Biochemist: The target is Centrin-2 from Echinostomatoidea: MRIDDLTENDIKQIRKSFKLFEESNDGYINTSNLGNALRWLKLIPSEAEIGALREALDPNNTGRLTWDRFLVAAAEIWFATPQQLNSHLWHAFIVFDPDLKGVIPADVMKEILLTYGTEPIPEKEADKLIKKFLNPYHQVEYSFMINMLTR

The starting nanobody is: QVQLVESGGGSVQAGGSLRLSCAASGKTSSIDLMGWFRQAPGKEREGVAALNWWDDSTYYADSVKGRFTVSLDNAKNTVYLQMNSLKPEDTALYYCAAWVWGVFGPPGSGGYAYWGQGTQVTVSA

The predicted pose of the binder on its target:
Amino acid sequence: MRIDDLTENDIKQIRKSFKLFEESNDGYINTSNLGNALRWLKLIPSEAEIGALREALDPNNTGRLTWDRFLVAAAEIWFATPQQLNSHLWHAFIVFDPDLKGVIPADVMKEILLTYGTEPIPEKEADKLIKKFLNPYHQVEYSFMINMLTR
Amino acid sequence: QVQLVESGGGSVQAGGSLRLSCAASGKTSSIDLMGWFRQAPGKEREGVAALNWWDDSTYYADSVKGRFTVSLDNAKNTVYLQMNSLKPEDTALYYCAAWVWGVFGPPGSGGYAYWGQGTQVTVSA
Repeated sequence: MRIDDLTENDIKQIRKSFKLFEESNDGYINTSNLGNALRWLKLIPSEAEIGALREALDPNNTGRLTWDRFLVAAAEIWFATPQQLNSHLWHAFIVFDPDLKGVIPADVMKEILLTYGTEPIPEKEADKLIKKFLNPYHQVEYSFMINMLTR
Repeated sequence: QVQLVESGGGSVQAGGSLRLSCAASGKTSSIDLMGWFRQAPGKEREGVAALNWWDDSTYYADSVKGRFTVSLDNAKNTVYLQMNSLKPEDTALYYCAAWVWGVFGPPGSGGYAYWGQGTQVTVSA
């Protein structure tokens, strides 16, 4: 999970955290705040992960992290968090729900499941999941699909 | 676990503006999405706008695009709905709702498990 996998919206959110923790408005955050800045983003790094990131990104123990280094730290943790995966799936589904009803047609859902991402779901599994959450109007409540896919 | 309180409703003439607020409290770190919904008398509840709490992305029902803007104040855990160019058709009880991962809302709720009590918006001709 690399910087290249982050969307513009992801980077915008990461920058908000950087700016919040940039106490002196000087282009740096204090390395001791790395954990807090990641947690503000709703990331759940372990203390071991925070320690490894500090050692890798502030090896000379300067106490300062640039934007570029903070972005690397955030990217390393970003895709391990279920909330980020939920956000990406929600963006994929909601564009097909222009009236914000919380449902999309089953055939549209199937096409999304078979083509979305780099490792699409096999057709047999997609049919099984759709059948599980199908309503009488042949629509799928995609919140349930998101919760199932991110387990 | 999440409590939502709407405010800012009221009466306004057509063409006017209102700003609704939705203050979230409790376990707000678990919120993934916030939605604004409305229900006019004798009609089904309908979605108005949604905001991704995580990345600030916004979505709007076609009927309000260009007129309504949803935004988030992270410091106050408050979502706003700025309603401009109001029409009599916008008259409704407005609700905010929260989607929390792993907490299933009732069928037909769009997945939103937590709802406010609503705030009335009345637009007169």

Structural biologist: Every structure and change in binding here is computed rather than measured.

Biochemist: Numbering each chain sequentially, suppose the binder gets D32->G + F104->L. Is that an upgrade?

Structural biologist: No, more of a predicted wash. In CDR1, glycine gives up a hydrogen bond to target N86, while in CDR3 leucine rests against target F144 and N147 as phenylalanine does. The starting design remains the parent sequence.

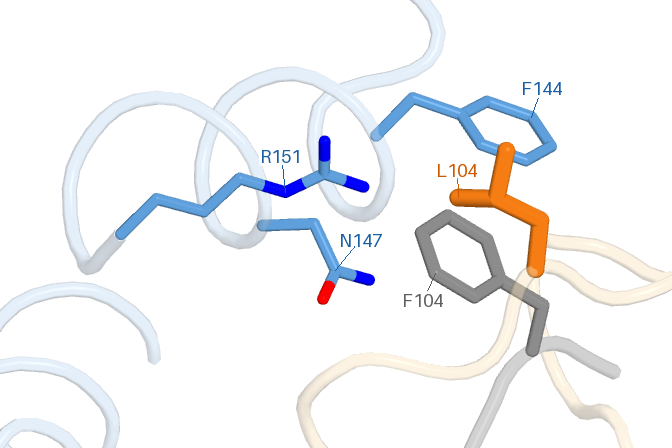
F104->L beside target F144 and N147, with the old side chain gray, the new one orange and target residues blue. These views use one predicted model apiece and draw its polar contacts as dashes; the text follows the consensus of the predictions, so the two can differ.

Biochemist: How would you characterise D55->E + D56->T?

Structural biologist: Unfavourable: predicted binding suffers. In CDR2, D55 hydrogen-bonds to target S87 and H91, and D56 grazes target Q13. A longer acid might misalign those bonds, but the variant cannot be placed reliably, and either substitution could be responsible.

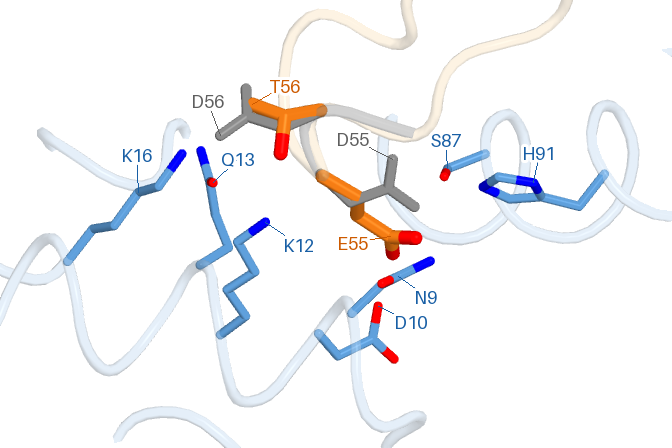
D55->E + D56->T laid onto the parent pose, near target Q13, S87 and H91.

Biochemist: Is G105->M worth it?

Structural biologist: Not for binding; no change is expected. Methionine turns a glancing CDR3 contact with target F144 into packing, but binder W54 loses its contacts with target Q84, possibly offsetting that.

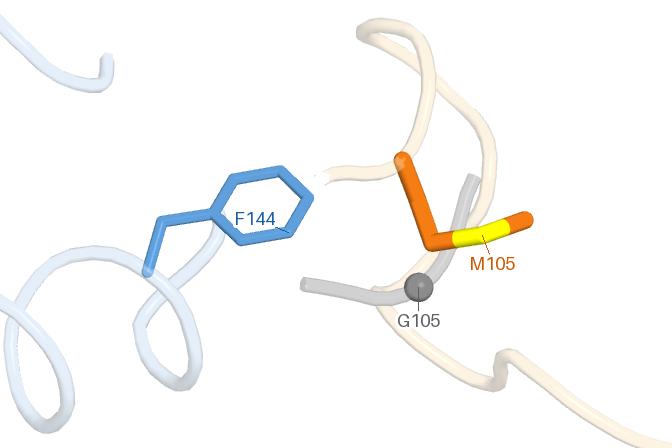
G105->M beside target F144.

Biochemist: How does N52->H affect recognition?

Structural biologist: Modelled recognition looks essentially the same. This CDR2 asparagine hydrogen-bonds to target S87 and leans on W90. Histidine packs against both, which may compensate for the missing bond.

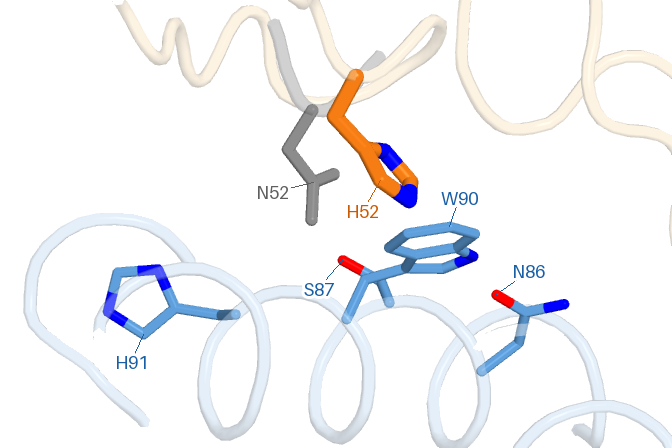
N52->H near target S87 and W90.

Biochemist: Would swapping in S57->Q be an upgrade?

Structural biologist: No, it computes as a wash. CDR2 trades serine's hydrogen bond to target H91 for faint contact with N9 and H91, suggesting that this bond is dispensable.

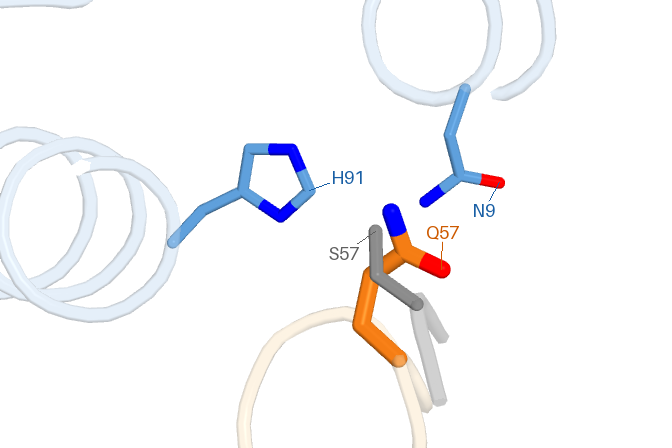
S57->Q near target N9 and H91.

Biochemist: Characterise the effect of F104->M.

Structural biologist: Neutral: predicted binding is unaltered. Methionine keeps the packing against target F144 and N147, although hydrogen bonds from binder D55 and G102 disappear. The position seems to accept several hydrophobic shapes.

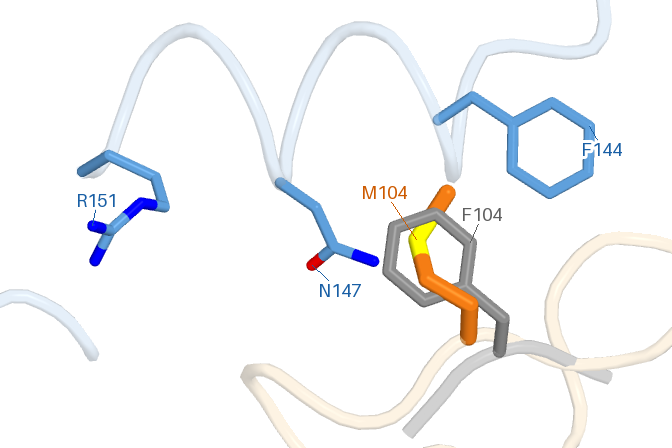
F104->M beside target F144 and N147.

Biochemist: What about G105->D? Worth it?

Structural biologist: Probably not; binding is predicted to fall. The glycine only brushes target F144, and no dependable pose emerges with aspartate. Since methionine is tolerated, the trouble may be charge near an aromatic surface more than added bulk.

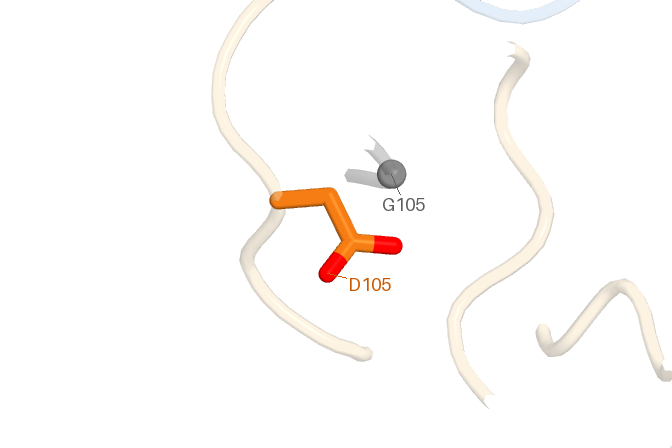
G105->D laid onto the parent pose, with no target residue close enough to draw.

Biochemist: Help me understand what S29->T + G108->K does to recognition.

Structural biologist: Recognition is expected to suffer. Both original residues hydrogen-bond through their backbones, S29 in CDR1 to target Q83 and G108 in CDR3 to target E141. Larger side chains could distort either loop, though the variant's geometry is uncertain.

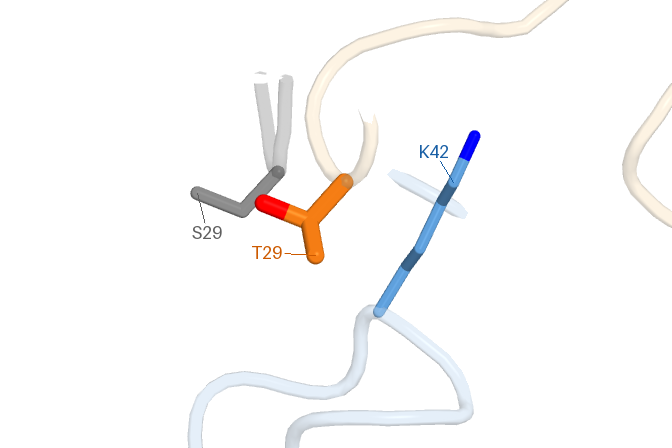
S29->T near target K42.

Biochemist: Suppose someone swaps in A50->G + W99->Y. An upgrade?

Structural biologist: No, a predicted downgrade. A50 in CDR2 and W99 in CDR3 both lie against target W90, and the binder tryptophan also reaches target S143 and I146. Shrinking both plausibly leaves this largely hydrophobic patch underfilled, but there is no trustworthy pose to confirm it.

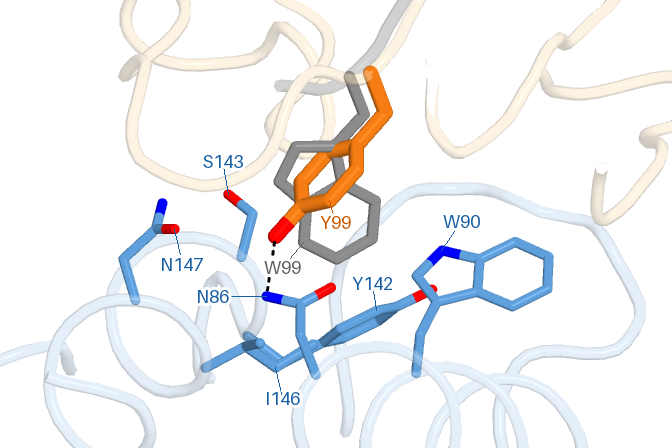
W99->Y near target W90, S143 and I146.

Biochemist: What is the effect of S29->E + S57->D?

Structural biologist: Unfavourable: computed binding weakens. The serines hydrogen-bond to target Q83 and H91 respectively, and where the acids would sit is unresolved. Added negative charge may be unwelcome, since binder D55 already lies near target D10.

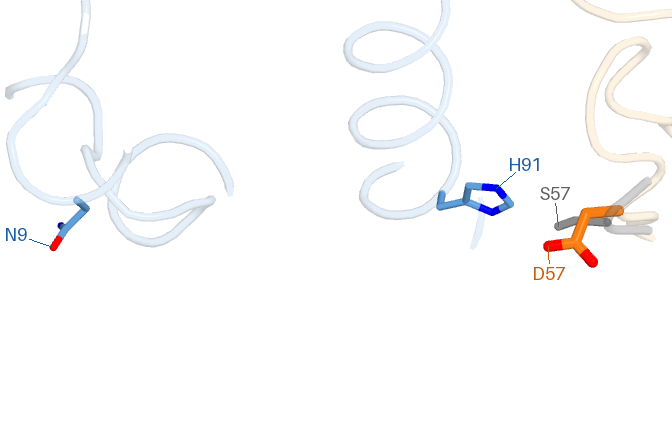
S57->D near target N9 and H91.

Biochemist: Is S57->W + Y59->L worth making?

Structural biologist: Probably not; a fall in binding is predicted. In CDR2, S57 and Y59 both hydrogen-bond to target H91, and the tyrosine also covers target W90 and I94. Leucine lacks its ring and hydroxyl, and tryptophan may crowd the loop, but the new contacts cannot be assigned.

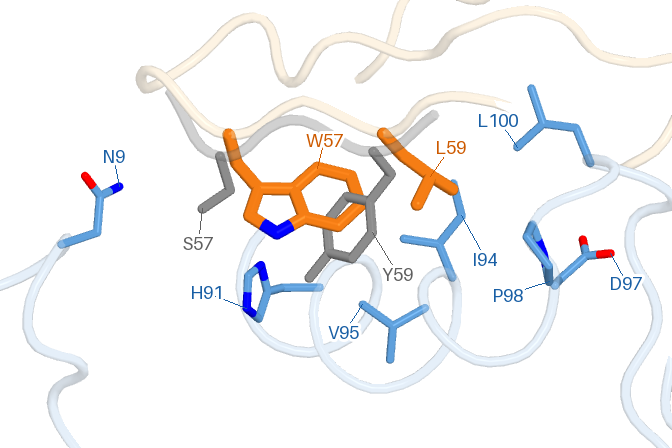
S57->W + Y59->L near target N9, H91 and I94.

Biochemist: How does recognition respond to W101->Q + P107->R?

Structural biologist: Predicted recognition improves, and this variant becomes the parent sequence. In CDR3, glutamine keeps tryptophan's hydrogen bond and packing with target T150 but lets go of P82 and N86. Where proline hardly reaches target E141, arginine forms a salt bridge with it, packs against F144 and hydrogen-bonds to the L134 backbone. That charge pairing is a plausible contributor, though neither substitution appears alone.

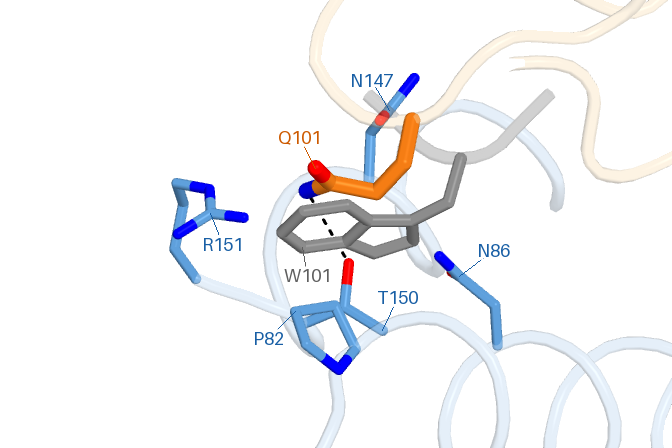
W101->Q near target N86, N147 and T150.

Biochemist: Would adding F104->Y be an upgrade?

Structural biologist: Yes, a predicted upgrade, and it joins the parent sequence. Tyrosine sits against target F144 and N147 just as phenylalanine does, so the contacts don't explain the gain. Its hydroxyl may suit the partly polar surroundings.

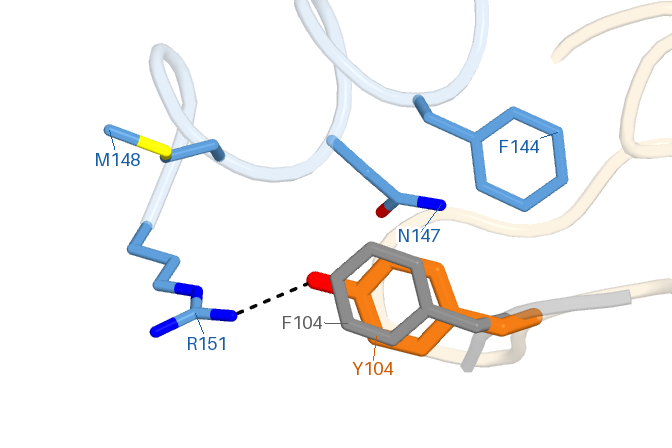
F104->Y beside target F144, N147 and R151.

Biochemist: Characterise D32->N + L33->M for me.

Structural biologist: Favourable: modelled binding improves, and both CDR1 substitutions carry forward. Their target partners stay the same, N86 for position 32 and W90 for 33, while binder Y112 now also meets W90. Removing a charge and adding a flexible hydrophobic chain may improve the fit, but their contributions can't be separated.

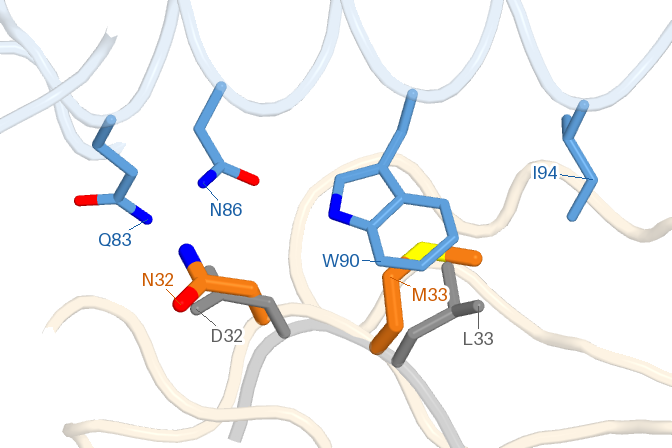
D32->N + L33->M near target N86 and W90.

Biochemist: I'm thinking about Q101->K + G110->I. Worth it?

Structural biologist: Probably not; binding is predicted to fall sharply. In CDR3, Q101 hydrogen-bonds to target N147 and T150, and the G110 backbone to target S143. Lysine's side chain cannot accept hydrogen bonds as an amide does, and isoleucine may strain the loop. Without a credible pose, either could be the cause.

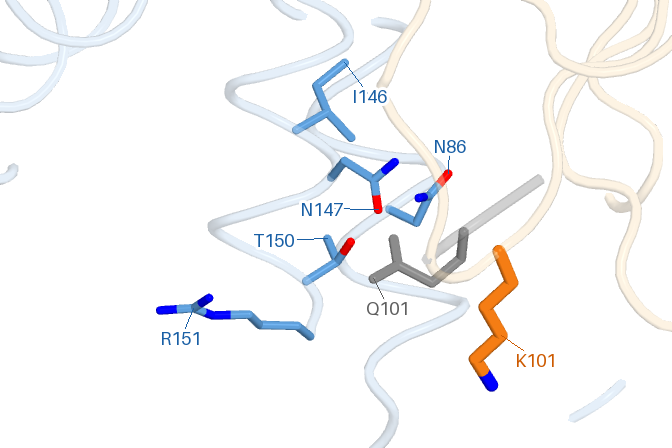
Q101->K laid onto the parent pose, near target N147 and T150.

Biochemist: I wonder how G105->L + Y112->L affects recognition.

Structural biologist: It suffers badly in the prediction. In CDR3, L105 gains the packing against target F144 that glycine lacks, but L112 loses tyrosine's hold on target W90. The binder shifts, and its N32 and N52 lose their links to target N86 and S87. The tyrosine may help steady the pose, though this pair doesn't isolate it.

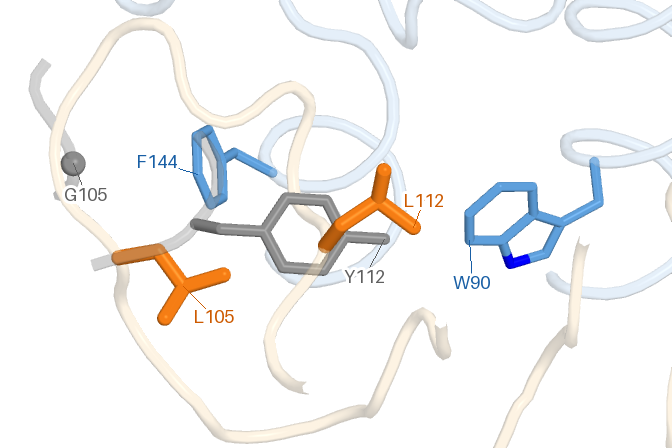
G105->L + Y112->L with target F144 and W90.

Biochemist: Suppose the binder takes N52->R + S57->A. Is that an upgrade?

Structural biologist: No, a large predicted downgrade. In CDR2, arginine still hydrogen-bonds to target S87, at its backbone, and alanine meets target N9 where serine has no steady partner. Elsewhere, binder N32, A61 and Q101 lose interactions with target N86, L100 and the N147 backbone, respectively. Accommodating the long arginine may unsettle the wider interface.

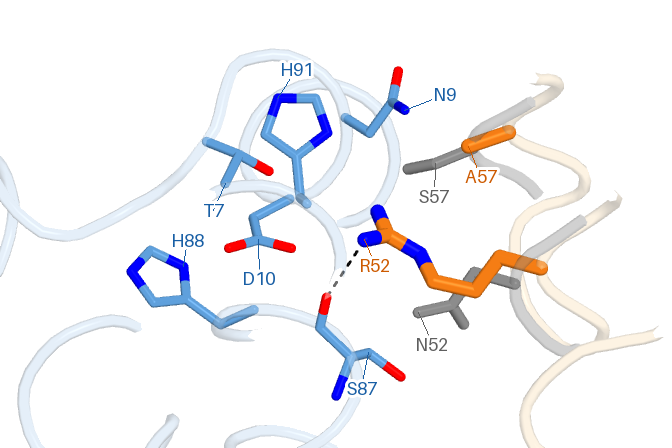
N52->R + S57->A near target N9, S87 and H91.

Biochemist: Which design is best overall?

Structural biologist: The one carrying D32->N + L33->M + W101->Q + F104->Y + P107->R. It has a confidently modelled interface and is predicted to bind far better than the start: QVQLVESGGGSVQAGGSLRLSCAASGKTSSINMMGWFRQAPGKEREGVAALNWWDDSTYYADSVKGRFTVSLDNAKNTVYLQMNSLKPEDTALYYCAAWVQGVYGPRGSGGYAYWGQGTQVTVSA

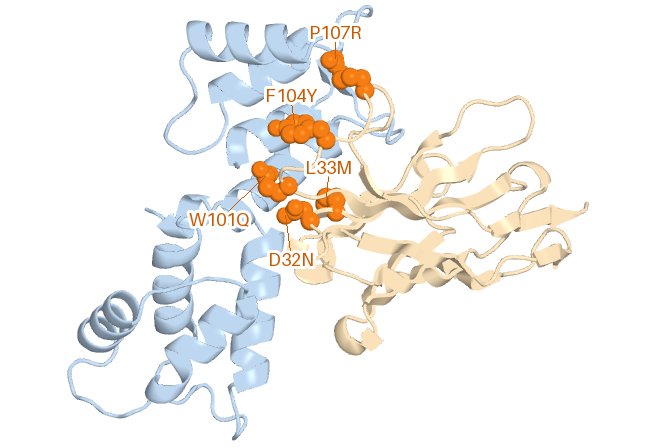
The whole final complex, with the target pale blue, the binder pale orange and side chains that differ from the start as orange spheres.

Biochemist: So what does this target want from a binder?

Structural biologist: The predictions favour hydrophobic packing on its helices, edged with hydrogen bonds. Binder M33, W99 and Y112 surround target W90, while binder Y59 engages target H91 and I94. Neutral amides suit binder positions 32, 52 and 101, facing target N86, S87 and the N147 and T150 pair, respectively. Around target F144, the preferred combination is tyrosine at 104 and arginine at 107, the latter pairing with target E141. Binder glycines 102, 108 and 110 supply backbone hydrogen bonds.

The predictions argue against aspartate at binder position 105. Less certainly, because the evidence comes from paired substitutions, they discourage shrinking the aromatics at 59, 99 and 112, enlarging the glycines at 108 and 110, adding acids at 29 and 57, or placing long cationic side chains at 52 and 101.